Student: What surface does this minibinder cover on its target, a DsrE family protein from Gammaproteobacteria?

The target sequence is: MHIAIATTWGPTDTTRATLPFLHARAAREQGDSVTLMLLHDAVLLANGDTAQDIVAFGPPPLGPIFDELAADPQVDVVVCTPCVKVRRIAEGDLHANTRLGTLGDFHRAIRENNATVANYG

The starting binder is: SYLEETVRRYERSDDKADIEDARFQIRKLERRIEGLSDKNSKDYKMLERHVRRLERVVRRLEAA

Co-folded model of the target and the binder:
Amino acid sequence: MHIAIATTWGPTDTTRATLPFLHARAAREQGDSVTLMLLHDAVLLANGDTAQDIVAFGPPPLGPIFDELAADPQVDVVVCTPCVKVRRIAEGDLHANTRLGTLGDFHRAIRENNATVANYG
Amino acid sequence: SYLEETVRRYERSDDKADIEDARFQIRKLERRIEGLSDKNSKDYKMLERHVRRLERVVRRLEAA
């Protein structure tokens, strides 16, 4: 099965920033593939080492989970292009295993993969 | 698998815009391969095959 997960949560809520990645990891552990779309403040998690500084109350640290998921060939991490631009994030500063994309790309992934959708908004 | 289906979609594509996405996938897979210690494993060989397939896609789209 394929799951498409969208999130808007950035560093100001460390638990909500982490939960979509825990969901993606759980899906991977059960043999599912994942498209993970970072929208709004969530794009900050892909900027430099930001994810490495996210340690929520209770959940495991985000950094290693982010790195593992982004490197997984069955996971596609898509970072919202207009959200990156308005925040003045340089493309060269994004995590190497992420790519820029739009909601159009996200919706195409849903259609092409017959994905189940989860939103952390 | 999702990776296999993704590579097949690129193999069928005539869209030059897909060159950069295919190159991104190549770089991502190469990083994963570098992290694997057993060059004779099924995982190593499978990832290597997908890289070669994507490299052919890029060459085809660049020549078109």
């Amino acid at each position: 099965m394929h799951i498409a997960i969208a999130t808007t949560w950035g560093p100001t809520d460390t638990t909500r920033a982490t939960l979509p990645f825990l969901h993606a990891r759980a899906a991977r552990e059960q043999g599912d593939s994942v498209t993970l779309m970072l929208l709004h403040d969530a794009v900050l998690l892909a900027n430099g080492d930001t994810a490495q500084d996210i340690v929520a109350f209770g959940p495991p640290p985000l950094g290693p989970i982010f790195d593992e998921l982004a490197a997984d060939p069955q996971v596609d991490v898509v970072v919202c292009t207009p959200c990156v631009k308005v925040r003045r994030i340089a493309e060269g500063d994004l995590h190497a295993n992420t790519r820029l994309g739009t909601l159009g790309d996200f919706h195409r992934a849903i259609r092409e993969n017959n994905a189940t959708v989860a939103n952390y908004g | 698998s999702y990776l296999e289906e993704t590579v097949r979609r690129y193999e069928r594509s005539d869209d030059k815009a897909d060159i950069e996405d295919a190159r991104f996938q190549i770089r991502k897979l190469e990083r994963r391969i570098e992290g694997l210690s057993d060059k004779n494993s099924k995982d190593y060989k499978m990832l290597e095959r997908h890289v070669r397939r994507l490299e052919r896609v890029v060459r085809r789209l660049e020549a078109a």

Tutor: It covers a patch of strands, loops and helix ends. From the binder's first helix, Tyr2 rests against target His2, Ser33, Gln74, Asp76 and Asn113, and binder Arg9 pairs with target Glu112. In the second helix, Asp21, Phe24 and Arg31 meet the target stretch from Ala96 to Arg99, while binder Lys28, Leu29 and Arg32 engage the loop around target Pro73. All structures and binding effects here are computed predictions, not measurements.

Student: The first round changes the binder by Y2M, E5N and R9D. What is the effect on binding?

Tutor: Strongly negative, in the prediction. No reliable bound arrangement emerges, so new contacts cannot be read. Aspartate at position 9 could repel target Glu112, but the blame cannot be divided among these first-helix changes.

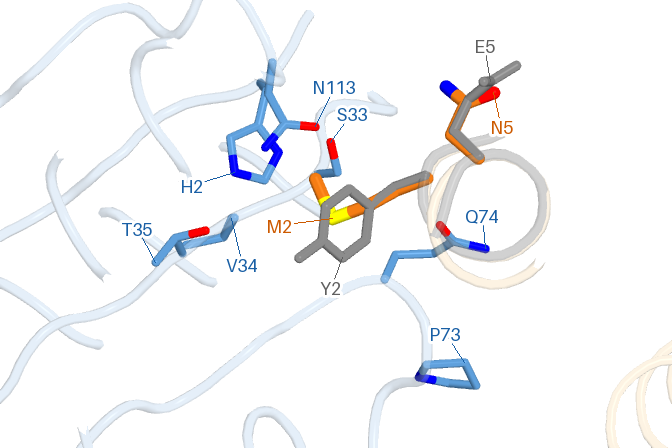
Y2M and E5N overlaid on the earlier pose near target His2, Gln74 and Asn113, with old side chains gray, new ones orange and target residues blue. Dashes in these pictures mark polar contacts in a single prediction; the text goes by what most predictions agree on, which may be fewer bonds.

Student: Does Y2M alone gain or lose affinity?

Tutor: It loses a great deal of predicted affinity, again without a dependable pose. In the starting design, the broad tyrosine ring may be needed to steady the first helix.

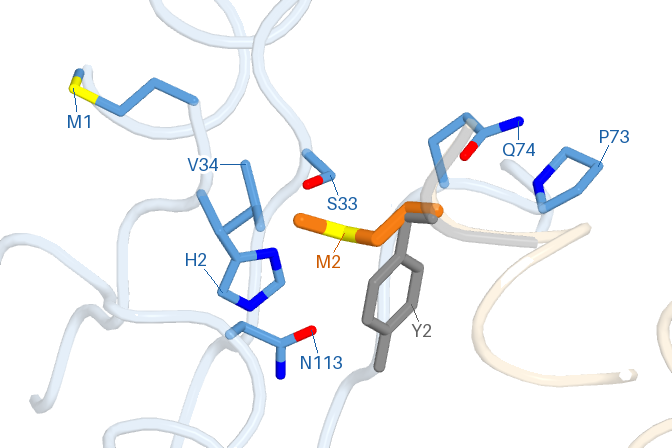
Y2M overlaid on the earlier pose, beside target His2, Ser33 and Gln74.

Student: Is Y2N good or bad news for binding?

Tutor: Very bad news, as modelled. The binder's placement becomes uncertain. Asparagine is small and polar, and probably cannot cover the surface that tyrosine does. The starting design remains the current lead.

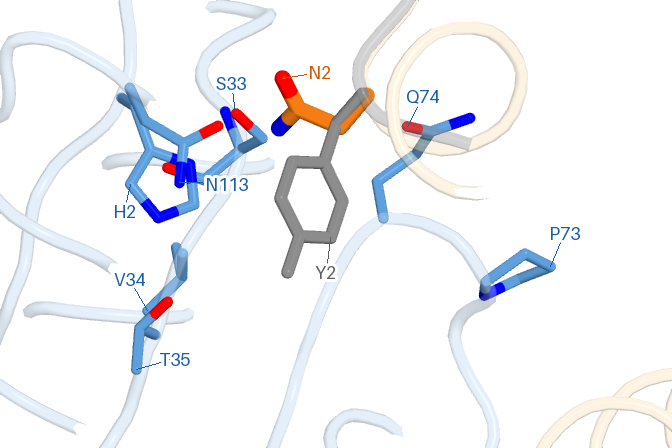
Y2N superimposed on the earlier pose, near target His2, Ser33 and Asn113.

Student: With E5N, T6R and R32H, is the binder a weaker or stronger partner?

Tutor: Stronger, the prediction suggests, and this becomes the current lead. Binder positions 5 and 6 start without steady contacts. Now Asn5 grazes target Glu112 and Asn113, and binder Arg6 brushes target Pro73 and Asp76. Binder His32 rests on target Pro73, as the arginine does. Binder Leu3 settles against target Pro73 and Gln74, though the backbone hydrogen bonds from positions 2 and 3 to that glutamine disappear. Removing an acid and adding a base near acidic target residues plausibly helps, but no single change can be credited.

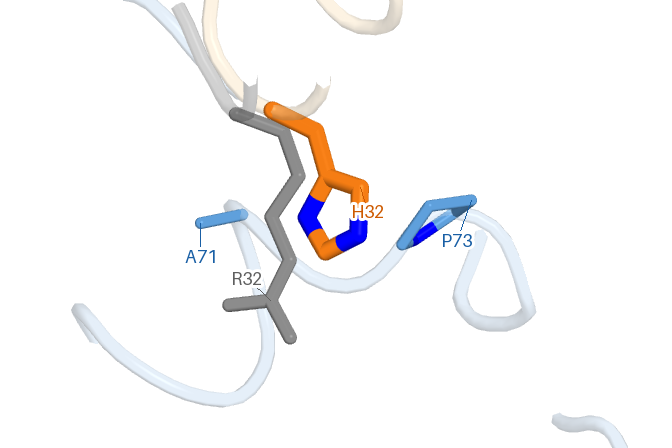
R32H beside target Ala71 and Pro73.

Student: Would you keep F24R or drop it?

Tutor: Either way; predicted binding hardly shifts, so the current lead retains Phe24. Its ring lies against target Asn97, Thr98 and Arg99, whereas arginine hydrogen-bonds to the backbone of target Ala96 and Thr98. Those bonds may roughly offset the lost packing.

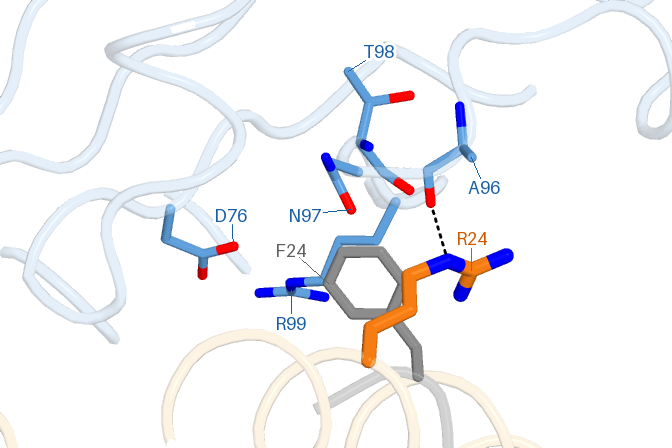
F24R with target Asp76 and Ala96 through Arg99.

Student: What is the effect of L3F?

Tutor: Negative, by prediction. Binder Leu3 sits against target Pro73 and Gln74, while phenylalanine only skims the proline. The rigid ring seems to fit this loop less well despite its extra hydrophobic surface.

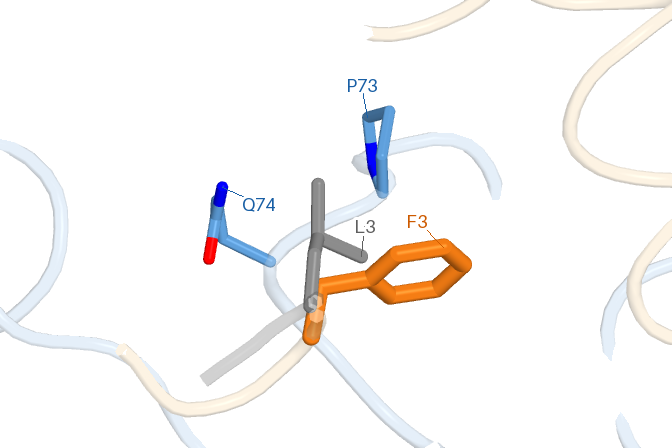
L3F next to target Pro73 and Gln74.

Student: Tell me whether Y2M, now made on the current lead, gains or loses affinity.

Tutor: It gains predicted affinity and is carried forward. Methionine keeps the tyrosine's contacts with target His2, Ser33, Gln74 and Asn113, and here also reaches Val75 and Asp76. Binder Asn5 acquires hydrogen bonds to target Asn113 and the Glu112 backbone. The same change is very harmful in the starting design, so its value depends on E5N, T6R and R32H as a set. Perhaps they steady the helix enough for a flexible side chain to settle in.

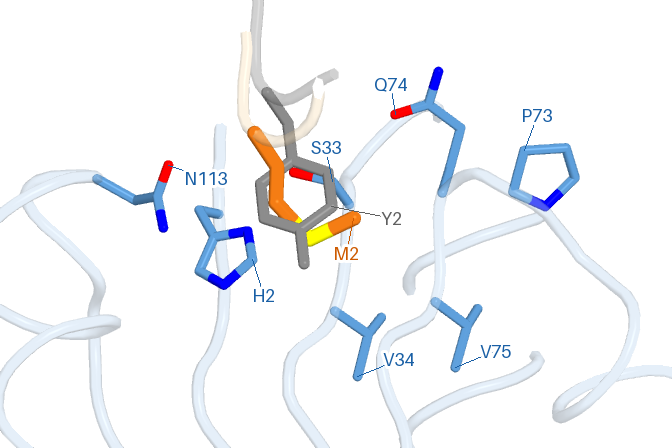
Y2M among target His2, Ser33, Gln74, Val75 and Asn113.

Student: Are M2Y, R9W and D21S together good or bad news?

Tutor: Neither, as computed, and the current lead stands. Binder Trp9 lies against target Arg108 and Glu112 without the arginine's salt bridge, but binder Arg12 now pairs with that glutamate, which may compensate. Binder Tyr2 covers less than methionine, and position 21 only grazes target Arg99 with either residue.

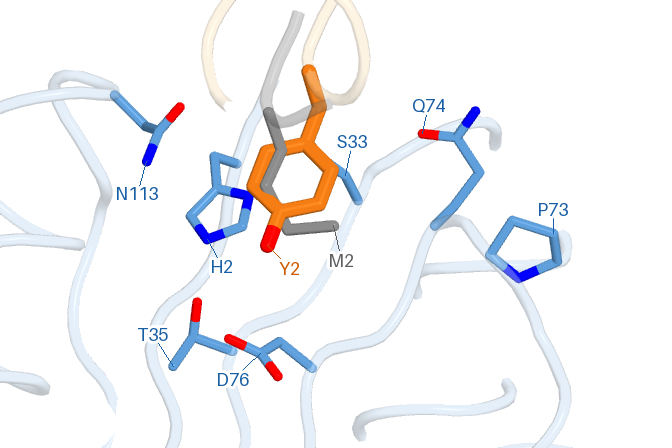
M2Y near target His2, Ser33, Gln74 and Asp76.

Student: Does E20R make a weaker or stronger partner?

Tutor: Stronger, it appears from the model, and it becomes the current lead. Binder Glu20, in the second helix, sits close to target Glu91, acid beside acid. Arginine turns that likely repulsion into a salt bridge, the simplest explanation for the gain.

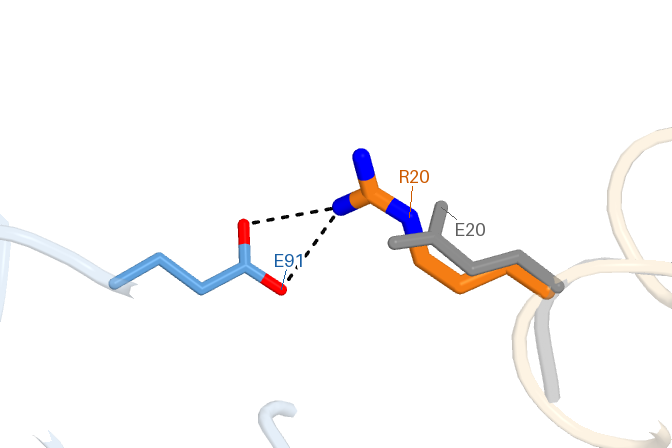
E20R and target Glu91.

Student: Would you keep or drop R9D by itself?

Tutor: Drop it; predicted binding suffers badly. Binder Arg9 lies along target Arg108, despite their shared charge, and forms a salt bridge with target Glu112. Aspartate still touches that glutamate, presumably exchanging attraction for repulsion.

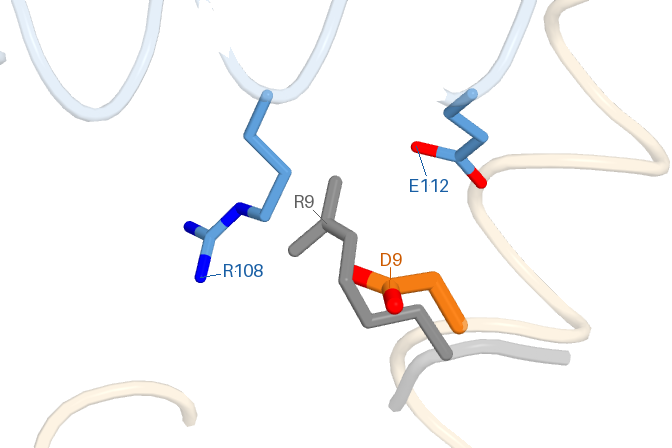
R9D beside target Arg108 and Glu112.

Student: What effect does the round with M2V, L3K and R31F have?

Tutor: A strongly negative predicted effect, with no trustworthy pose. It replaces two hydrophobic contact residues at the start of the first helix and removes binder Arg31, whose hydrogen bonds to target Asn97 and the Ala96 backbone a phenylalanine side chain cannot make. Any of these could matter.

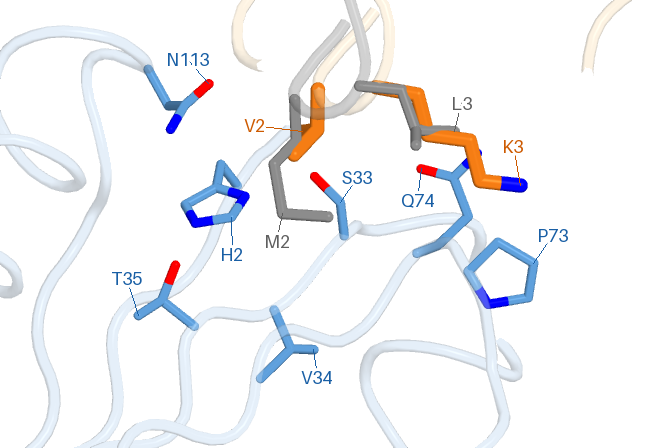
M2V and L3K overlaid on the earlier pose, near target His2, Pro73 and Gln74.

Student: Does F24I gain or lose affinity?

Tutor: It loses affinity in the prediction. Of the ring's target partners, isoleucine keeps Asn97 but not Thr98 or Arg99, and binder Arg31 loses its hydrogen bonds too. Hydrophobicity alone seems insufficient without the ring's reach and flat face.

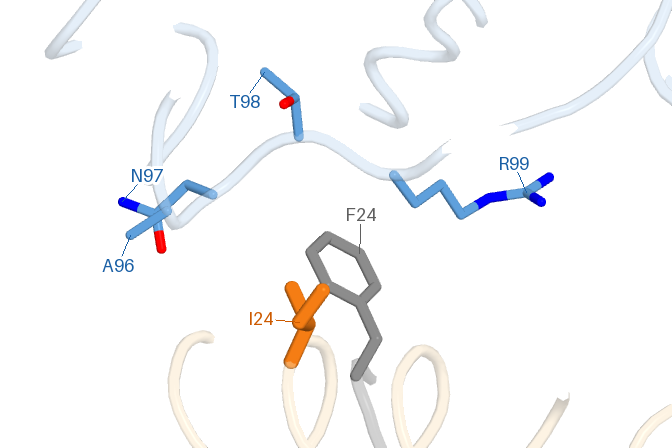
F24I facing target Ala96 through Arg99.

Student: Is L3M good or bad news?

Tutor: Neither; expected binding is about the same, and Leu3 stays in the binder. Both side chains rest on target Pro73, suggesting that either aliphatic residue can serve there.

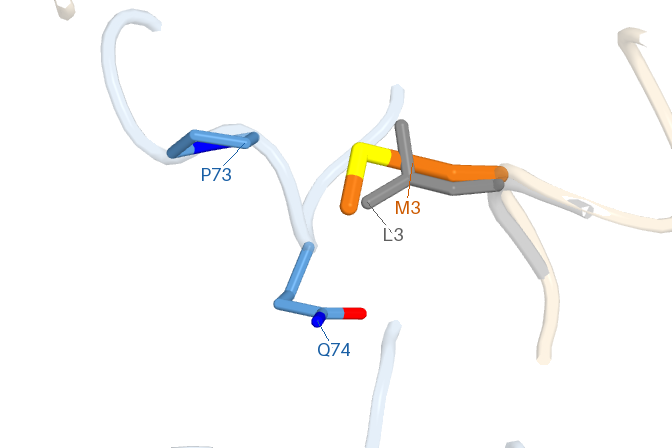
L3M beside target Pro73 and Gln74.

Student: Is the variant with M2Y, F24Q and H32R weaker or stronger?

Tutor: Much weaker, as predicted. Binder Tyr2 lacks methionine's contact with target Asn113. Binder Gln24 trades part of the ring's packing for hydrogen bonds to the target backbone. Binder Arg32 still touches target Pro73 but approaches the like-charged target Arg28. This round cannot separate their costs.

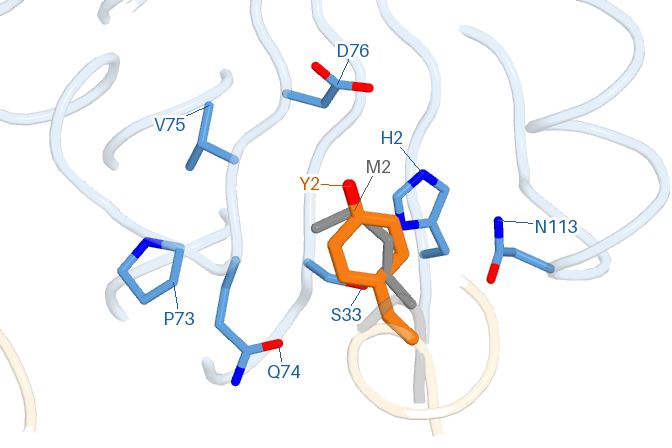
M2Y with target His2, Ser33, Gln74 and Asn113.

Student: And F24E, keep or drop?

Tutor: Drop it; modelled binding falls sharply. Glutamate gives up the ring's packing and scarcely reaches target Asn97. It forms no salt bridge with target Arg99, so a nearby positive charge is no guarantee that an acid will fit.

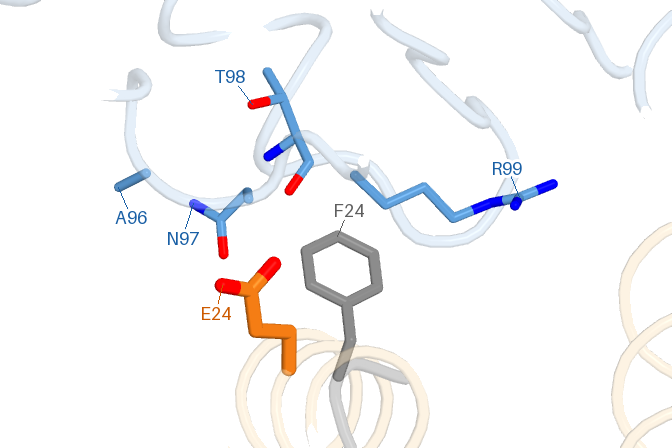
F24E near target Asn97, Thr98 and Arg99.

Student: What is the effect of R6Q, R9Y and F24W?

Tutor: Strongly negative, as computed. Binder Arg6 has a salt bridge to target Asp76 in the current lead, and glutamine reduces it to a hydrogen bond. Binder Tyr9 touches target Arg108 but lacks the bridge to target Glu112, and binder Asp21 loses its bridge to target Arg99. Binder Trp24 preserves the ring contacts and adds hydrogen bonds to the target backbone. The lost charge pairs are plausible culprits, though tryptophan is not tested alone.

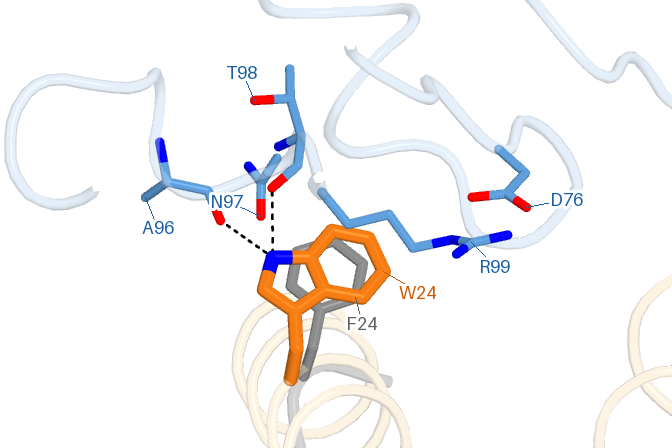
F24W with target Asp76 and Ala96 through Arg99.

Student: Does F24Q on its own gain or lose affinity?

Tutor: It loses heavily in predicted affinity. Glutamine hydrogen-bonds to the backbone of target Ala96 and Thr98 but retains packing only with target Asn97, and binder Arg31 loses its hydrogen bonds. Arginine at position 24 bonds to the same backbone without a clear penalty, albeit in an earlier lead, so the contacts do not fully explain the difference.

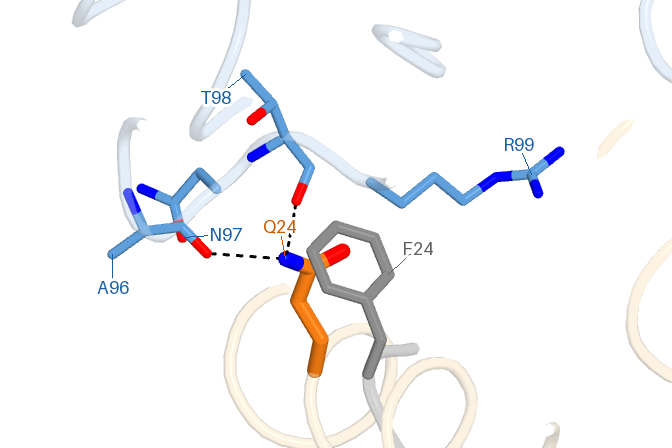
F24Q facing target Ala96 through Arg99.

Student: Is R23K good or bad news for binding?

Tutor: Neither, by prediction, and it is not adopted. The change preserves the charge at a second-helix position where neither residue makes lasting contact with the target.

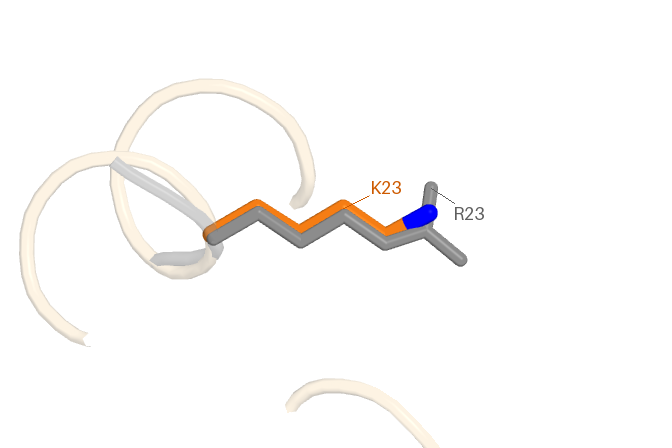
R23K, with no target residue near enough to draw.

Student: Which design is best overall?

Tutor: The one carrying Y2M, E5N, T6R, E20R and R32H. It is predicted to bind far better than the start, with a confidently modelled interface.

Its sequence is: SMLENRVRRYERSDDKADIRDARFQIRKLERHIEGLSDKNSKDYKMLERHVRRLERVVRRLEAA

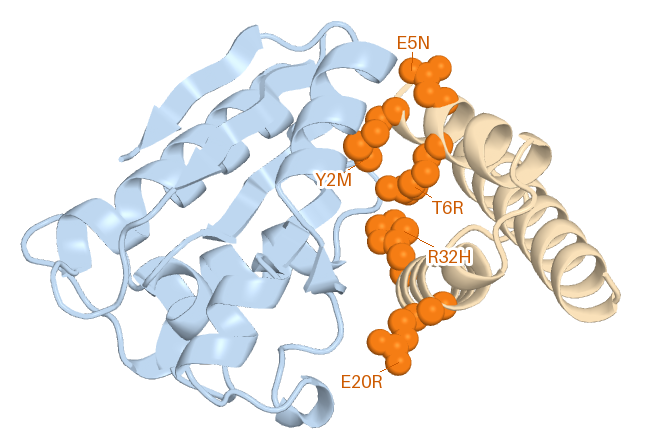
The whole final complex, with the target pale blue, the binder pale orange and side chains that differ from the start as orange spheres.

Student: What does this target want from a binder?

Tutor: The predictions favor charges that complement the target's: binder Arg6, Arg9 and Arg20 opposite target Asp76, Glu112 and Glu91 respectively, and binder Asp21 opposite target Arg99. The evidence is most direct at binder positions 9 and 20, where acids should be avoided.

They also favor packing of the appropriate shape. Phenylalanine suits binder position 24, against target Asn97 to Arg99. Arginine is tolerated there in an earlier lead, but isoleucine fares worse, and glutamine and glutamate far worse. Position 3 prefers leucine or methionine to phenylalanine against target Pro73. Position 2 prefers methionine with binder Asn5, Arg6 and His32 present, but tyrosine in the starting design.

Finally, the modelled interface includes hydrogen bonds from binder Asn5, Lys28 and Arg31 to the target backbone, with binder Leu29, His32 and Leu47 gathered around target Pro73. None of these is tested alone, but the predicted structure argues for keeping hydrogen-bond donors at the former positions and side chains that cover the proline at the latter.